# Side-chain substitutions in a minibinder against a peptidyl-prolyl cis-trans isomerase

The binder covered a surface of a eukaryotic peptidyl-prolyl cis-trans isomerase formed by the target's N- and C-terminal strands and the helices beside them. This 75-residue minibinder paired its single strand with both terminal segments, while its own helices lay along the margins. All structures and outcomes described here were predicted by computation and remain unverified by experiment.

Target sequence: MKVELFADVVPRAAENFRQFCTGEFRKDGVPIGFKGCTFHRVIKDFMIQGGDFVNGDGTGVCSIYRGVFGDENFKVKHSLPGFLSMANSGPNTNGCQFFITCSKCDWLDGKHVVFGKIIDGLLVMRKIENVPTGPNNKPKLPVIIAQCGEM

Starting binder sequence: SDDDEDFDEFLRELFREHRRRGENDFYIFVAQEDPEESRREMEDFFRRNGLPDAFEELERRFGDDLDEFFRRRLR

Here is the predicted structure of the unmutated complex.
């Protein structure tokens, strides 16, 4: 799938995602990012969640700003399927994890920073949305970011 | 592996030229349950984005190894 980042609206969240997407961010000389991580939590008719390259289970936290970073703004709403938004554990706790909306999620407006959207390949997201899941909404078979980067 | 590194470099170089045309978009290729389906989704992506010749070159260089590439990601 192909995504656009709203770097003009939310430059901090967009840059954080960009560097993990390209693998150019380094921690102790080692590139870290989304390549090889999973969508570990999938809820049909709601969202698909991934980007935990630290722990793979939704507990991992990492950003290019070290640790968590603040909610930049809430100007873009969860108004349509295919929006990319930051997962968090409360106000100003953005890290590496993100989700992609599978529906309008307006109850998340003002709580999660929307930073991008799918511009091609929405059907790929729909296929992930419909995978069989087990406990904690974890896909029964791995759904892996095999490759990612800048176009 | 060396094959994965060559594939990464091929894509980086290909999309660097594409990006020079004023586009700054990002790609995410997903592997799930069926490597052949994942390969087909990649082919469809290249076609939809006006890069069918690039996929033919990728297939020539990494041809029979594309299914193995997706299979390795799923292990």
């Amino acid at each position: 799938m192909k995504v656009e980042l709203f770097a003009d609206v939310v430059p901090r969240a967009a840059e954080n995602f960009r560097q993990f997407c390209t693998g150019e961010f380094r921690k102790d000389g080692v590139p870290i990012g989304f390549k090889g991580c999973t969508f570990h939590r999938v809820i049909k008719d709601f969202m698909i969640q991934g980007g935990d390259f630290v722990n793979g289970d939704g507990t991992g936290v990492c950003s290019i700003y070290r640790g968590v970073f603040g909610d930049e703004n809430f100007k873009v709403k969860h108004s349509l399927p295919g929006f990319l938004s930051m997962a968090n554990s409360g106000p100003n706790t953005n890290g590496c994890q993100f989700f992609i909306t599978c529906s309008k999620c307006d109850w998340l407006d003002g709580k999660h920073v929307v930073f991008g959207k799918i511009i091609d390949g929405l059907l790929v997201m729909r296929k992930i949305e419909n995978v069989p899941t087990g406990p904690n909404n974890k896909p029964k078979l791995p759904v892996i970011i095999a490759q990612c980067g800048e176009m | 592996s060396d094959d994965d590194e060559d594939f990464d470099e091929f894509l980086r170089e290909l999309f660097r030229e594409h990006r020079r045309r004023g586009e700054n978009d990002f790609y995410i290729f997903v592997a799930q349950e069926d490597p052949e389906e994942s390969r087909r989704e990649m082919e469809d992506f290249f076609r939809r984005n006006g890069l069918p010749d690039a996929f033919e070159e990728l297939e020539r260089r990494f041809g029979d190894d594309l299914d193995e590439f997706f299979r390795r990601r799923l292990r």

Each step was applied to the best design so far and compared with it. Substitutions always refer to the binder.

## The flanking helices and the binder strand

Step 1 combined p.Leu11Ile in the first helix with p.Phe45Leu in the second, and predicted binding decreased. Leu11 had rested against target Gln147, whereas Ile11 made no lasting contact. Phe45 had covered target Met1, Lys2 and Met151; the smaller leucine reached Met1 and Asp120. Either loss of packing could have been responsible, and the starting design was retained.

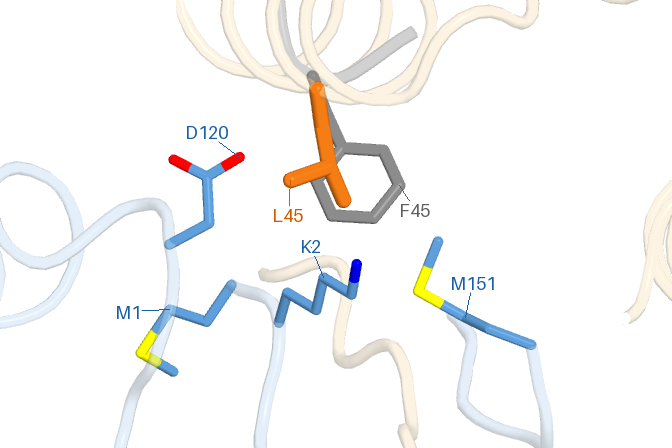
p.Phe45Leu near target Met1, Lys2, Asp120 and Met151, with the old side chain gray, the new one orange and target residues blue. Only one of the repeated predictions is pictured each time, with dashes for its possible hydrogen bonds; the text follows the consensus of the predictions, so the two can differ.

Step 2 introduced p.Asp25Tyr and p.Phe26Trp at the start of the strand, giving a variant expected to bind more tightly. Both positions kept their backbone hydrogen bonds, to target Met151 and Val3 respectively. Tyr25 added target Glu4 to its contacts with Lys2 and Ile119. Trp26 still lay against target Leu5, Arg18, Cys21, Gly149 and Glu150, and also reached Thr22. The larger aromatic groups probably covered more surface, although their contributions could not be separated. This became the best design so far.

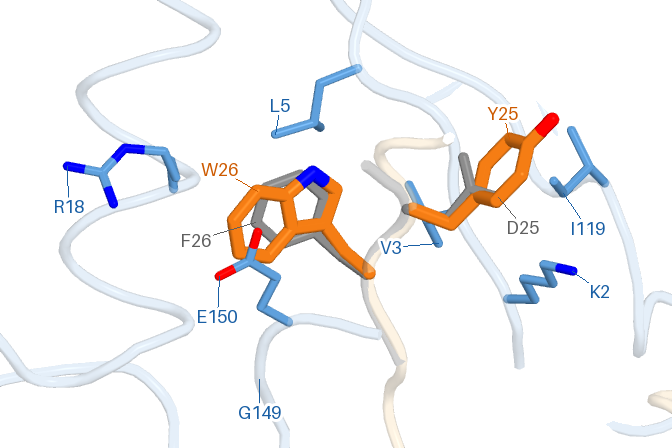
p.Phe26Trp and p.Asp25Tyr with target Lys2, Val3, Leu5, Arg18, Ile119, Gly149 and Glu150.

In step 3, the binder carrying p.Tyr25Phe and p.Ile28Gln fell far short of the best design so far in predicted binding. No reliable complex was obtained, so new contacts could not be assessed. Ile28 had packed against target Met1 and Ile145, a nonpolar setting that may suit glutamine poorly, but Tyr25 had lost its hydroxyl at the same time. Neither substitution was kept.

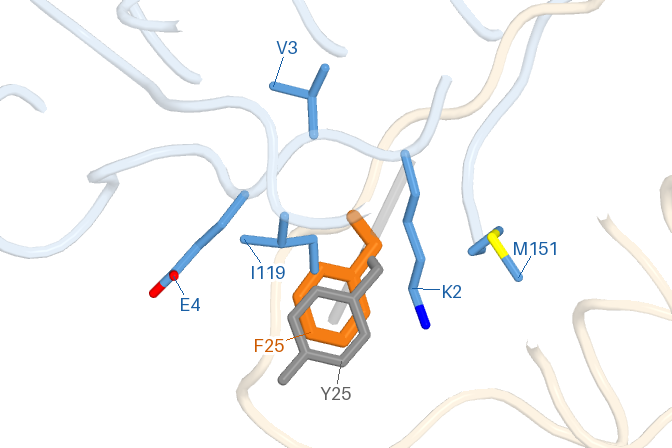
p.Tyr25Phe with target Lys2, Val3, Glu4, Ile119 and Met151.

Step 4 made the strand substitution p.Phe29Tyr, which would be expected to come out far behind if tested. Phe29 had formed backbone hydrogen bonds with target Ala146 and Gln147 and laid its ring against Gln147. The variant could not be placed on the target with confidence, suggesting that the site lacked room or a partner for the added hydroxyl. Phenylalanine was retained.

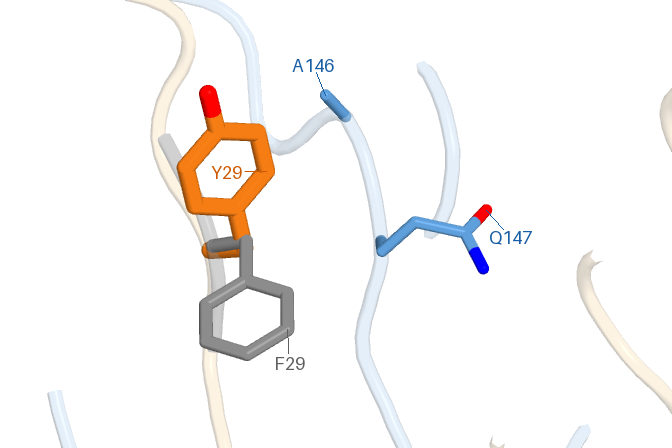
p.Phe29Tyr beside target Ala146 and Gln147.

In step 5, p.Ile28Leu was predicted to be roughly affinity-neutral. Leucine preserved the backbone hydrogen bond and packing with target Met1 but no longer touched Ile145. Contacts of binder Val30 with target Val124 and of binder Arg48 with target Asp120 also lapsed. The position apparently accepted another aliphatic shape, but Ile28 stayed.

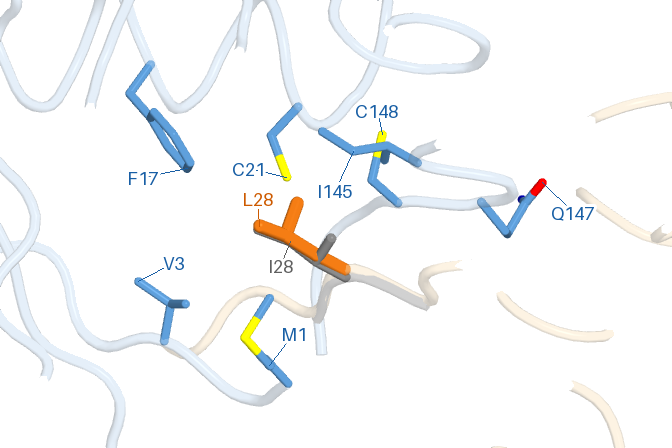
p.Ile28Leu among target Met1, Val3, Phe17, Cys21, Ile145, Gln147 and Cys148.

With p.Tyr27Ser, step 6 gave what was probably a much weaker binder. The Tyr27 ring had stretched along the target's C-terminal segment from Gln147 to Met151. Serine kept the backbone pairing with Gly149 and added a hydrogen bond to that residue's backbone, but packed only against Met151. A small polar group evidently could not replace the broad aromatic surface, and it was discarded.

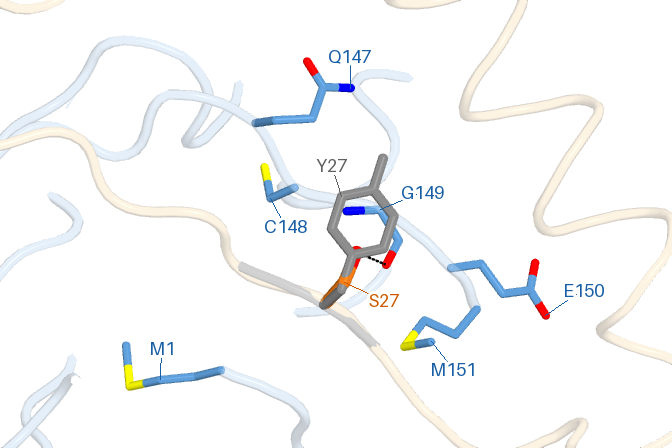
p.Tyr27Ser with target Met1 and Gln147 through Met151.

## The charged margins and the target's C-terminal segment

Step 7 placed p.Arg73Gln in the fourth helix, with little change in predicted binding. Arg73 had hydrogen-bonded to the backbone of target Ala146 but sat near the like charge of target Lys35. Glutamine removed both features while still touching Ala146, so relief of repulsion may have offset the lost bond. The substitution was not adopted at this step.

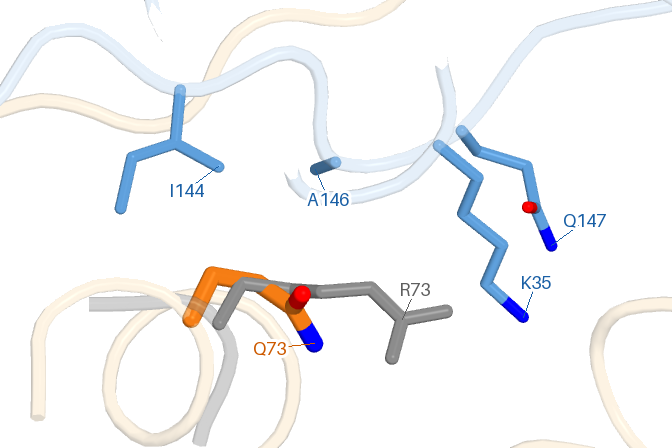
p.Arg73Gln near target Lys35, Ile144, Ala146 and Gln147.

The step 8 variant, p.Glu41Asp in the second helix, was expected to bind about as tightly as the best design so far. The shorter acid maintained the salt bridge to target Lys127 and also touched Val124. Side-chain length seemed to matter little here, and Glu41 remained.

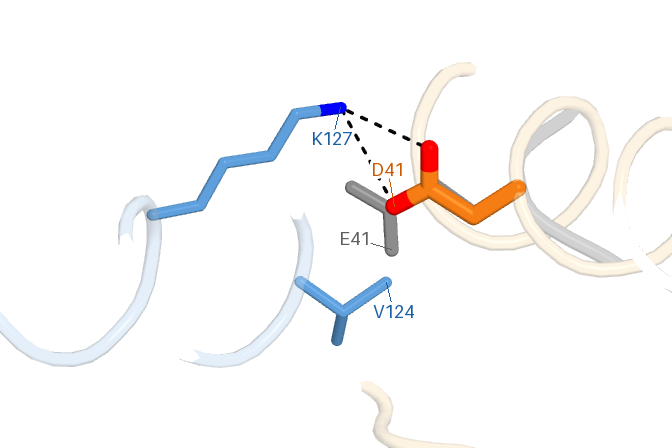
p.Glu41Asp beside target Val124 and Lys127.

In step 9, the binder with p.Arg19Lys and p.Tyr27Phe underperformed in predicted binding. Arg19, in the loop before the strand, had packed against target Glu150 and Met151 and hydrogen-bonded to the Met151 backbone. Lysine exchanged these interactions for a salt bridge to Glu150. Phe27 reproduced the tyrosine's contacts, but binder Trp26 lost target Thr22 and Gly149. The decline could not be assigned to either substitution, and both were dropped.

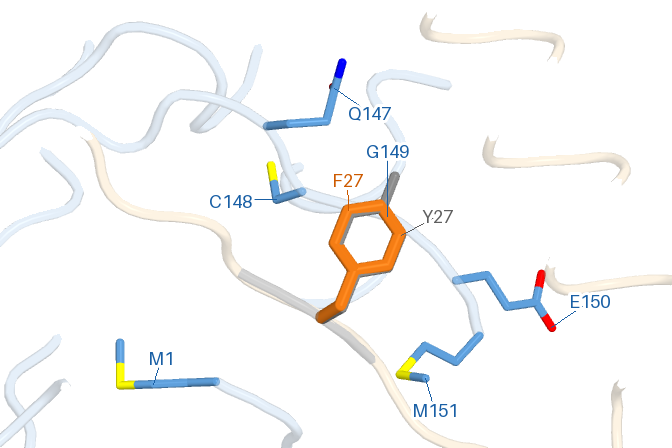
p.Tyr27Phe with target Met1 and Gln147 through Met151.

Step 10 paired p.Phe7Tyr with p.Tyr27Phe, a combination projected to finish far behind. Phe7, in the first helix, had contacted target Gln147, but the variant gave no trustworthy binding arrangement to compare. Because Phe27 had allowed a bound complex in step 9, the new hydroxyl at position 7 was a plausible, unproven cause. Neither was carried forward.

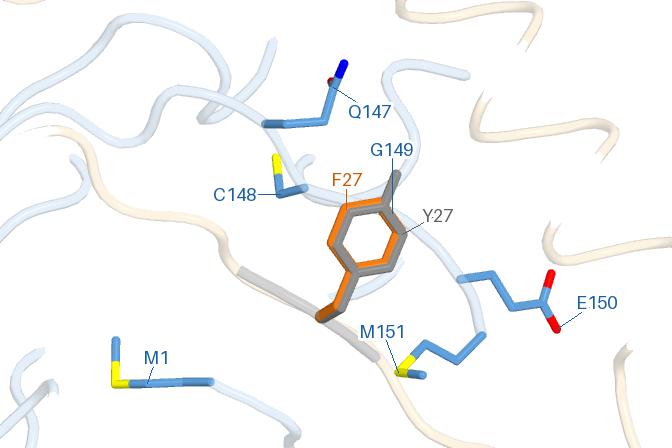
p.Tyr27Phe and the target residues Met1, Gln147, Cys148, Gly149, Glu150 and Met151.

Step 11, p.Glu41Leu, was modelled as essentially affinity-neutral. Leucine gave up the salt bridge to target Lys127 and packed against that residue and Val124. Nonpolar contact may have compensated, or the salt bridge may have contributed little. The best design so far was unchanged.

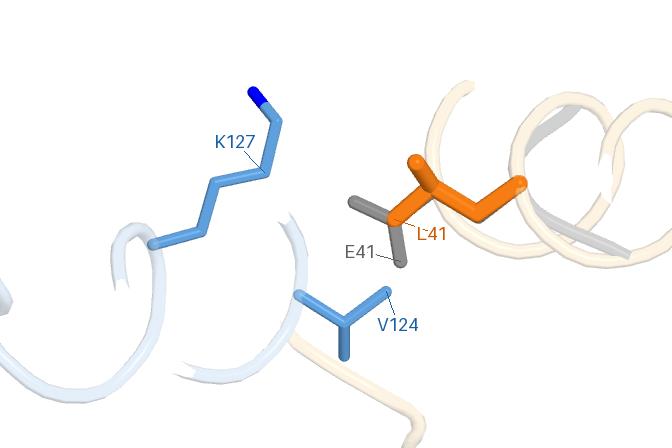
p.Glu41Leu beside target Val124 and Lys127.

Step 12 combined p.Asp8Gln in the first helix with p.Asp67Val in the fourth, and probably produced the stronger binder. Asp8 had formed a salt bridge with target Lys35 and a hydrogen bond with Gln147; glutamine hydrogen-bonded to Lys35 and packed against Gln147. Position 67 had no persistent target contact before or after, while binder Tyr25 gained target Met151. These contacts did not clearly explain the gain. Both substitutions were carried forward.

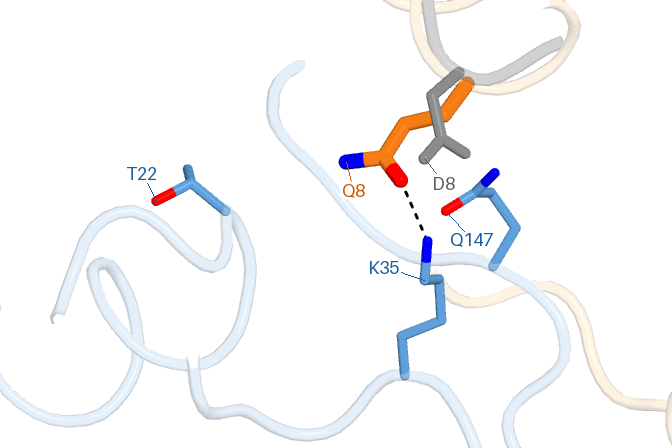
p.Asp8Gln near target Thr22, Lys35 and Gln147.

## The strand's aromatic residues and the later helices

Step 13 tested p.Tyr25Phe alone, and predicted binding hardly changed. The ring still met target Lys2, Glu4 and Ile119, and the backbone bond to Met151 survived, although packing on Met151 did not. The hydroxyl thus seemed dispensable, which pointed to p.Ile28Gln as the likelier cause of the decline in step 3. Tyr25 was kept.

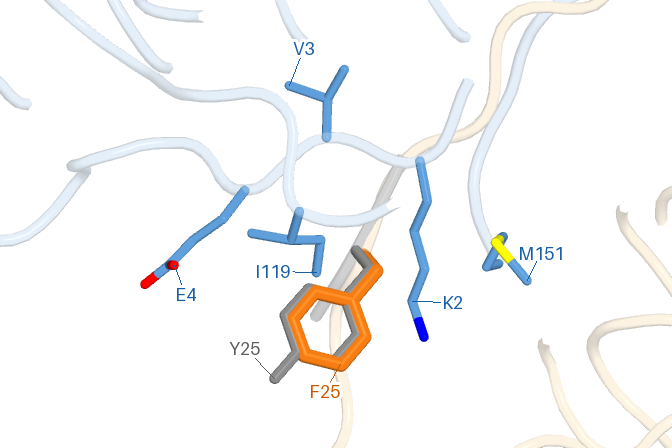
p.Tyr25Phe with target Lys2, Val3, Glu4, Ile119 and Met151.

After p.Phe69Ser in step 14, the binder was expected to hold the target far more weakly. Phe69, in the fourth helix, had packed against target Ala146, which serine did not reach. Binder Gln8, Tyr25 and Trp26 each lost packing as well, and new polar interactions of binder Asp4 with target Lys35 and Gln147 did not compensate. The ring may have supported the binder's fold as well as the interface, and it was retained.

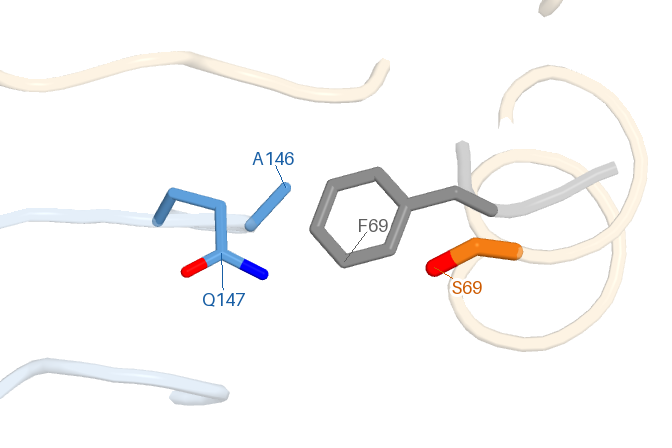
p.Phe69Ser near target Ala146 and Gln147.

In step 15, the binder carrying p.Glu57Arg in the third helix outperformed the best design so far in predicted binding. Neither residue made sustained contact with the target, although binder Gln32 gained packing on target Lys127. The charge reversal may have acted indirectly on this acidic binder, but the contacts left the reason unclear. Arg57 was adopted.

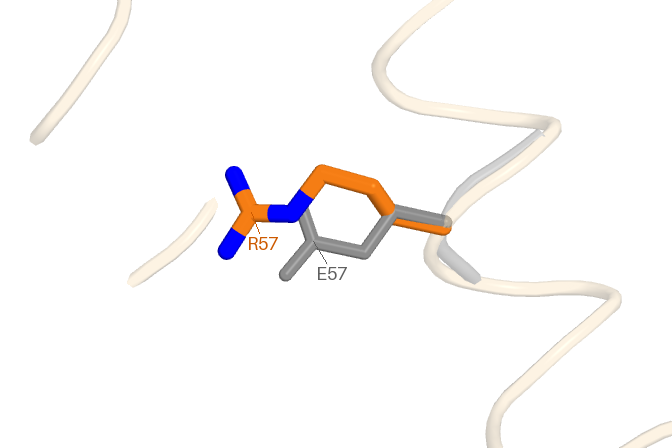
p.Glu57Arg, with no target residue close enough to be drawn.

Step 16 introduced p.Arg19Phe and p.Phe29His, which together were forecast to come out far behind. No dependable complex emerged. Phenylalanine could not have supplied the arginine side chain's hydrogen bond to target Met151, and histidine put a polar ring at the position facing target Gln147, where tyrosine had also fared poorly. Either could have been responsible, and both were rejected.

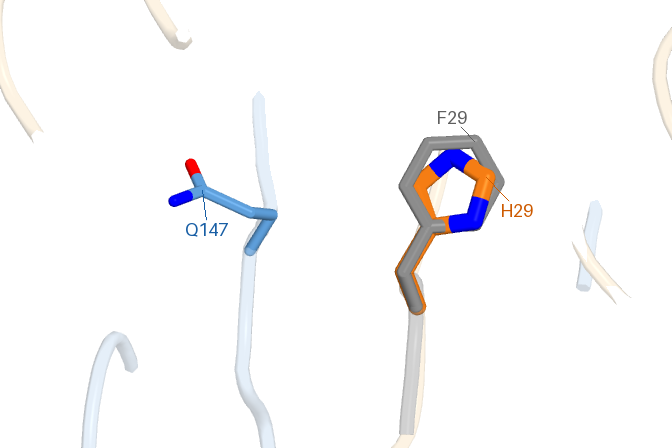
p.Phe29His beside target Gln147.

Step 17 applied p.Tyr25Phe to the design now containing Arg57, and it was computed to be about affinity-neutral. Phenylalanine kept all the tyrosine's contacts, with target Lys2, Glu4, Ile119 and Met151, again suggesting that the ring mattered more than the hydroxyl. Tyr25 stayed.

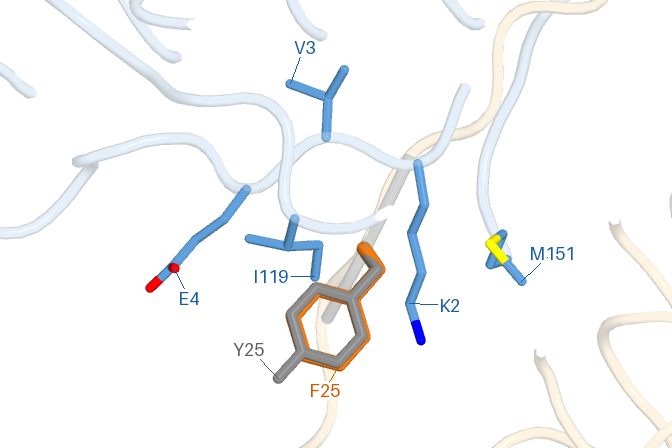
p.Tyr25Phe among target Lys2, Val3, Glu4, Ile119 and Met151.

Step 18 revisited p.Arg73Gln, and the variant was probably the stronger binder. Glutamine kept the contact with target Ala146, gave up the hydrogen bond to its backbone and removed the positive charge next to target Lys35. Binder Arg19 also gained a salt bridge to target Glu150. The substitution had been neutral in step 7, when binder Asp8 still paired with Lys35; without that acid, the repulsion may have become more costly. Gln73 was carried forward.

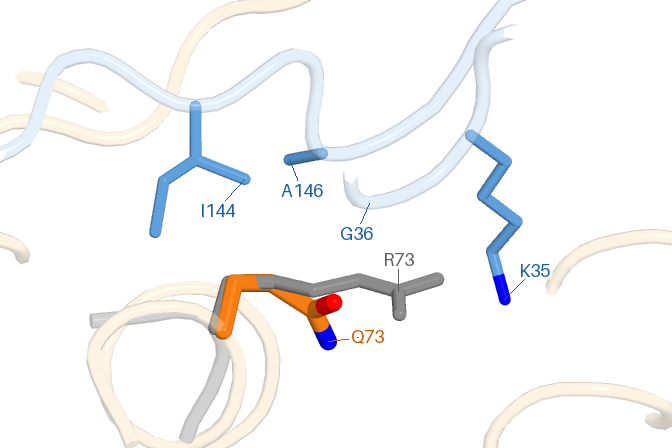
p.Arg73Gln near target Lys35, Gly36, Ile144 and Ala146.

Step 19 combined p.Tyr27Phe with the reversion p.Gln73Arg, and predicted binding decreased. Phe27 matched the tyrosine's contacts from target Gln147 to Met151. Arg73 regained its hydrogen bond to target Ala146 but again lay against Lys35. Renewed repulsion was consistent with step 18, although a cost from the lost hydroxyl could not be excluded. Neither substitution was kept.

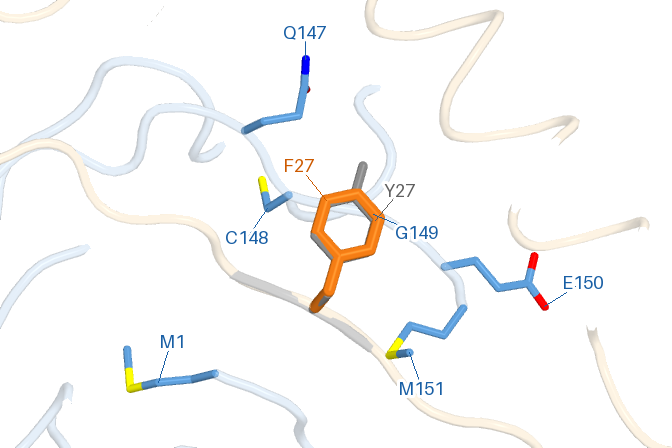
p.Tyr27Phe with target Met1 and Gln147 through Met151.

## The complete interface

The best design overall came from step 18 and carried p.Asp8Gln, p.Asp25Tyr, p.Phe26Trp, p.Glu57Arg, p.Asp67Val and p.Arg73Gln. It was predicted to bind far better than the starting design, with a confidently modelled interface.

Final binder sequence: SDDDEDFQEFLRELFREHRRRGENYWYIFVAQEDPEESRREMEDFFRRNGLPDAFERLERRFGDDLVEFFRRQLR

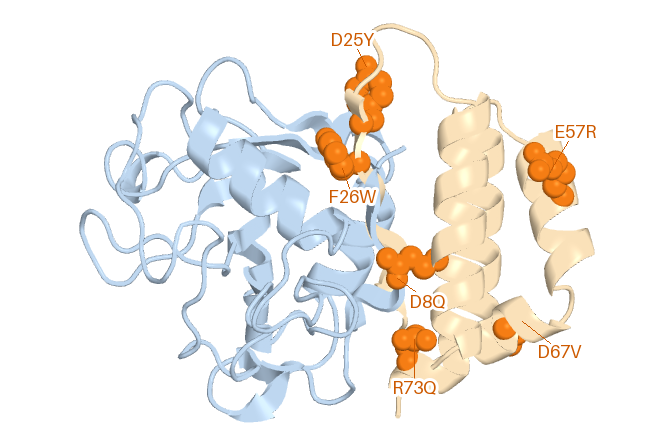
The final complex, with the target pale blue, the binder pale orange and side chains that differ from the start as orange spheres.

The predictions favored a binder strand, residues 25 to 31, paired by backbone hydrogen bonds with both target termini and lined with large side chains. They favored tyrosine or phenylalanine at 25, over target Lys2, Glu4 and Ile119, together with tryptophan at 26, reaching Arg18, Cys21 and Thr22. Tyrosine was preferred at 27 along the target's C-terminal segment, isoleucine or leucine at 28 against target Met1, and phenylalanine at 29 against target Gln147.

Around the strand, they favored Phe69 on target Ala146 and neutral Gln73 near target Lys35. The best design also retained Phe7, Leu11, Arg19 and Phe45, which had been replaced only in unfavorable pairs. Position 41 tolerated either acid or leucine. Gln8 with Val67, and Arg57, were favored for reasons that remained uncertain.

The clearest changes to avoid in the models were serine at 27 or 69 and tyrosine at 29. Paired substitutions also argued, less firmly, against polar groups at 7 or 28 and against removing the Tyr27 hydroxyl.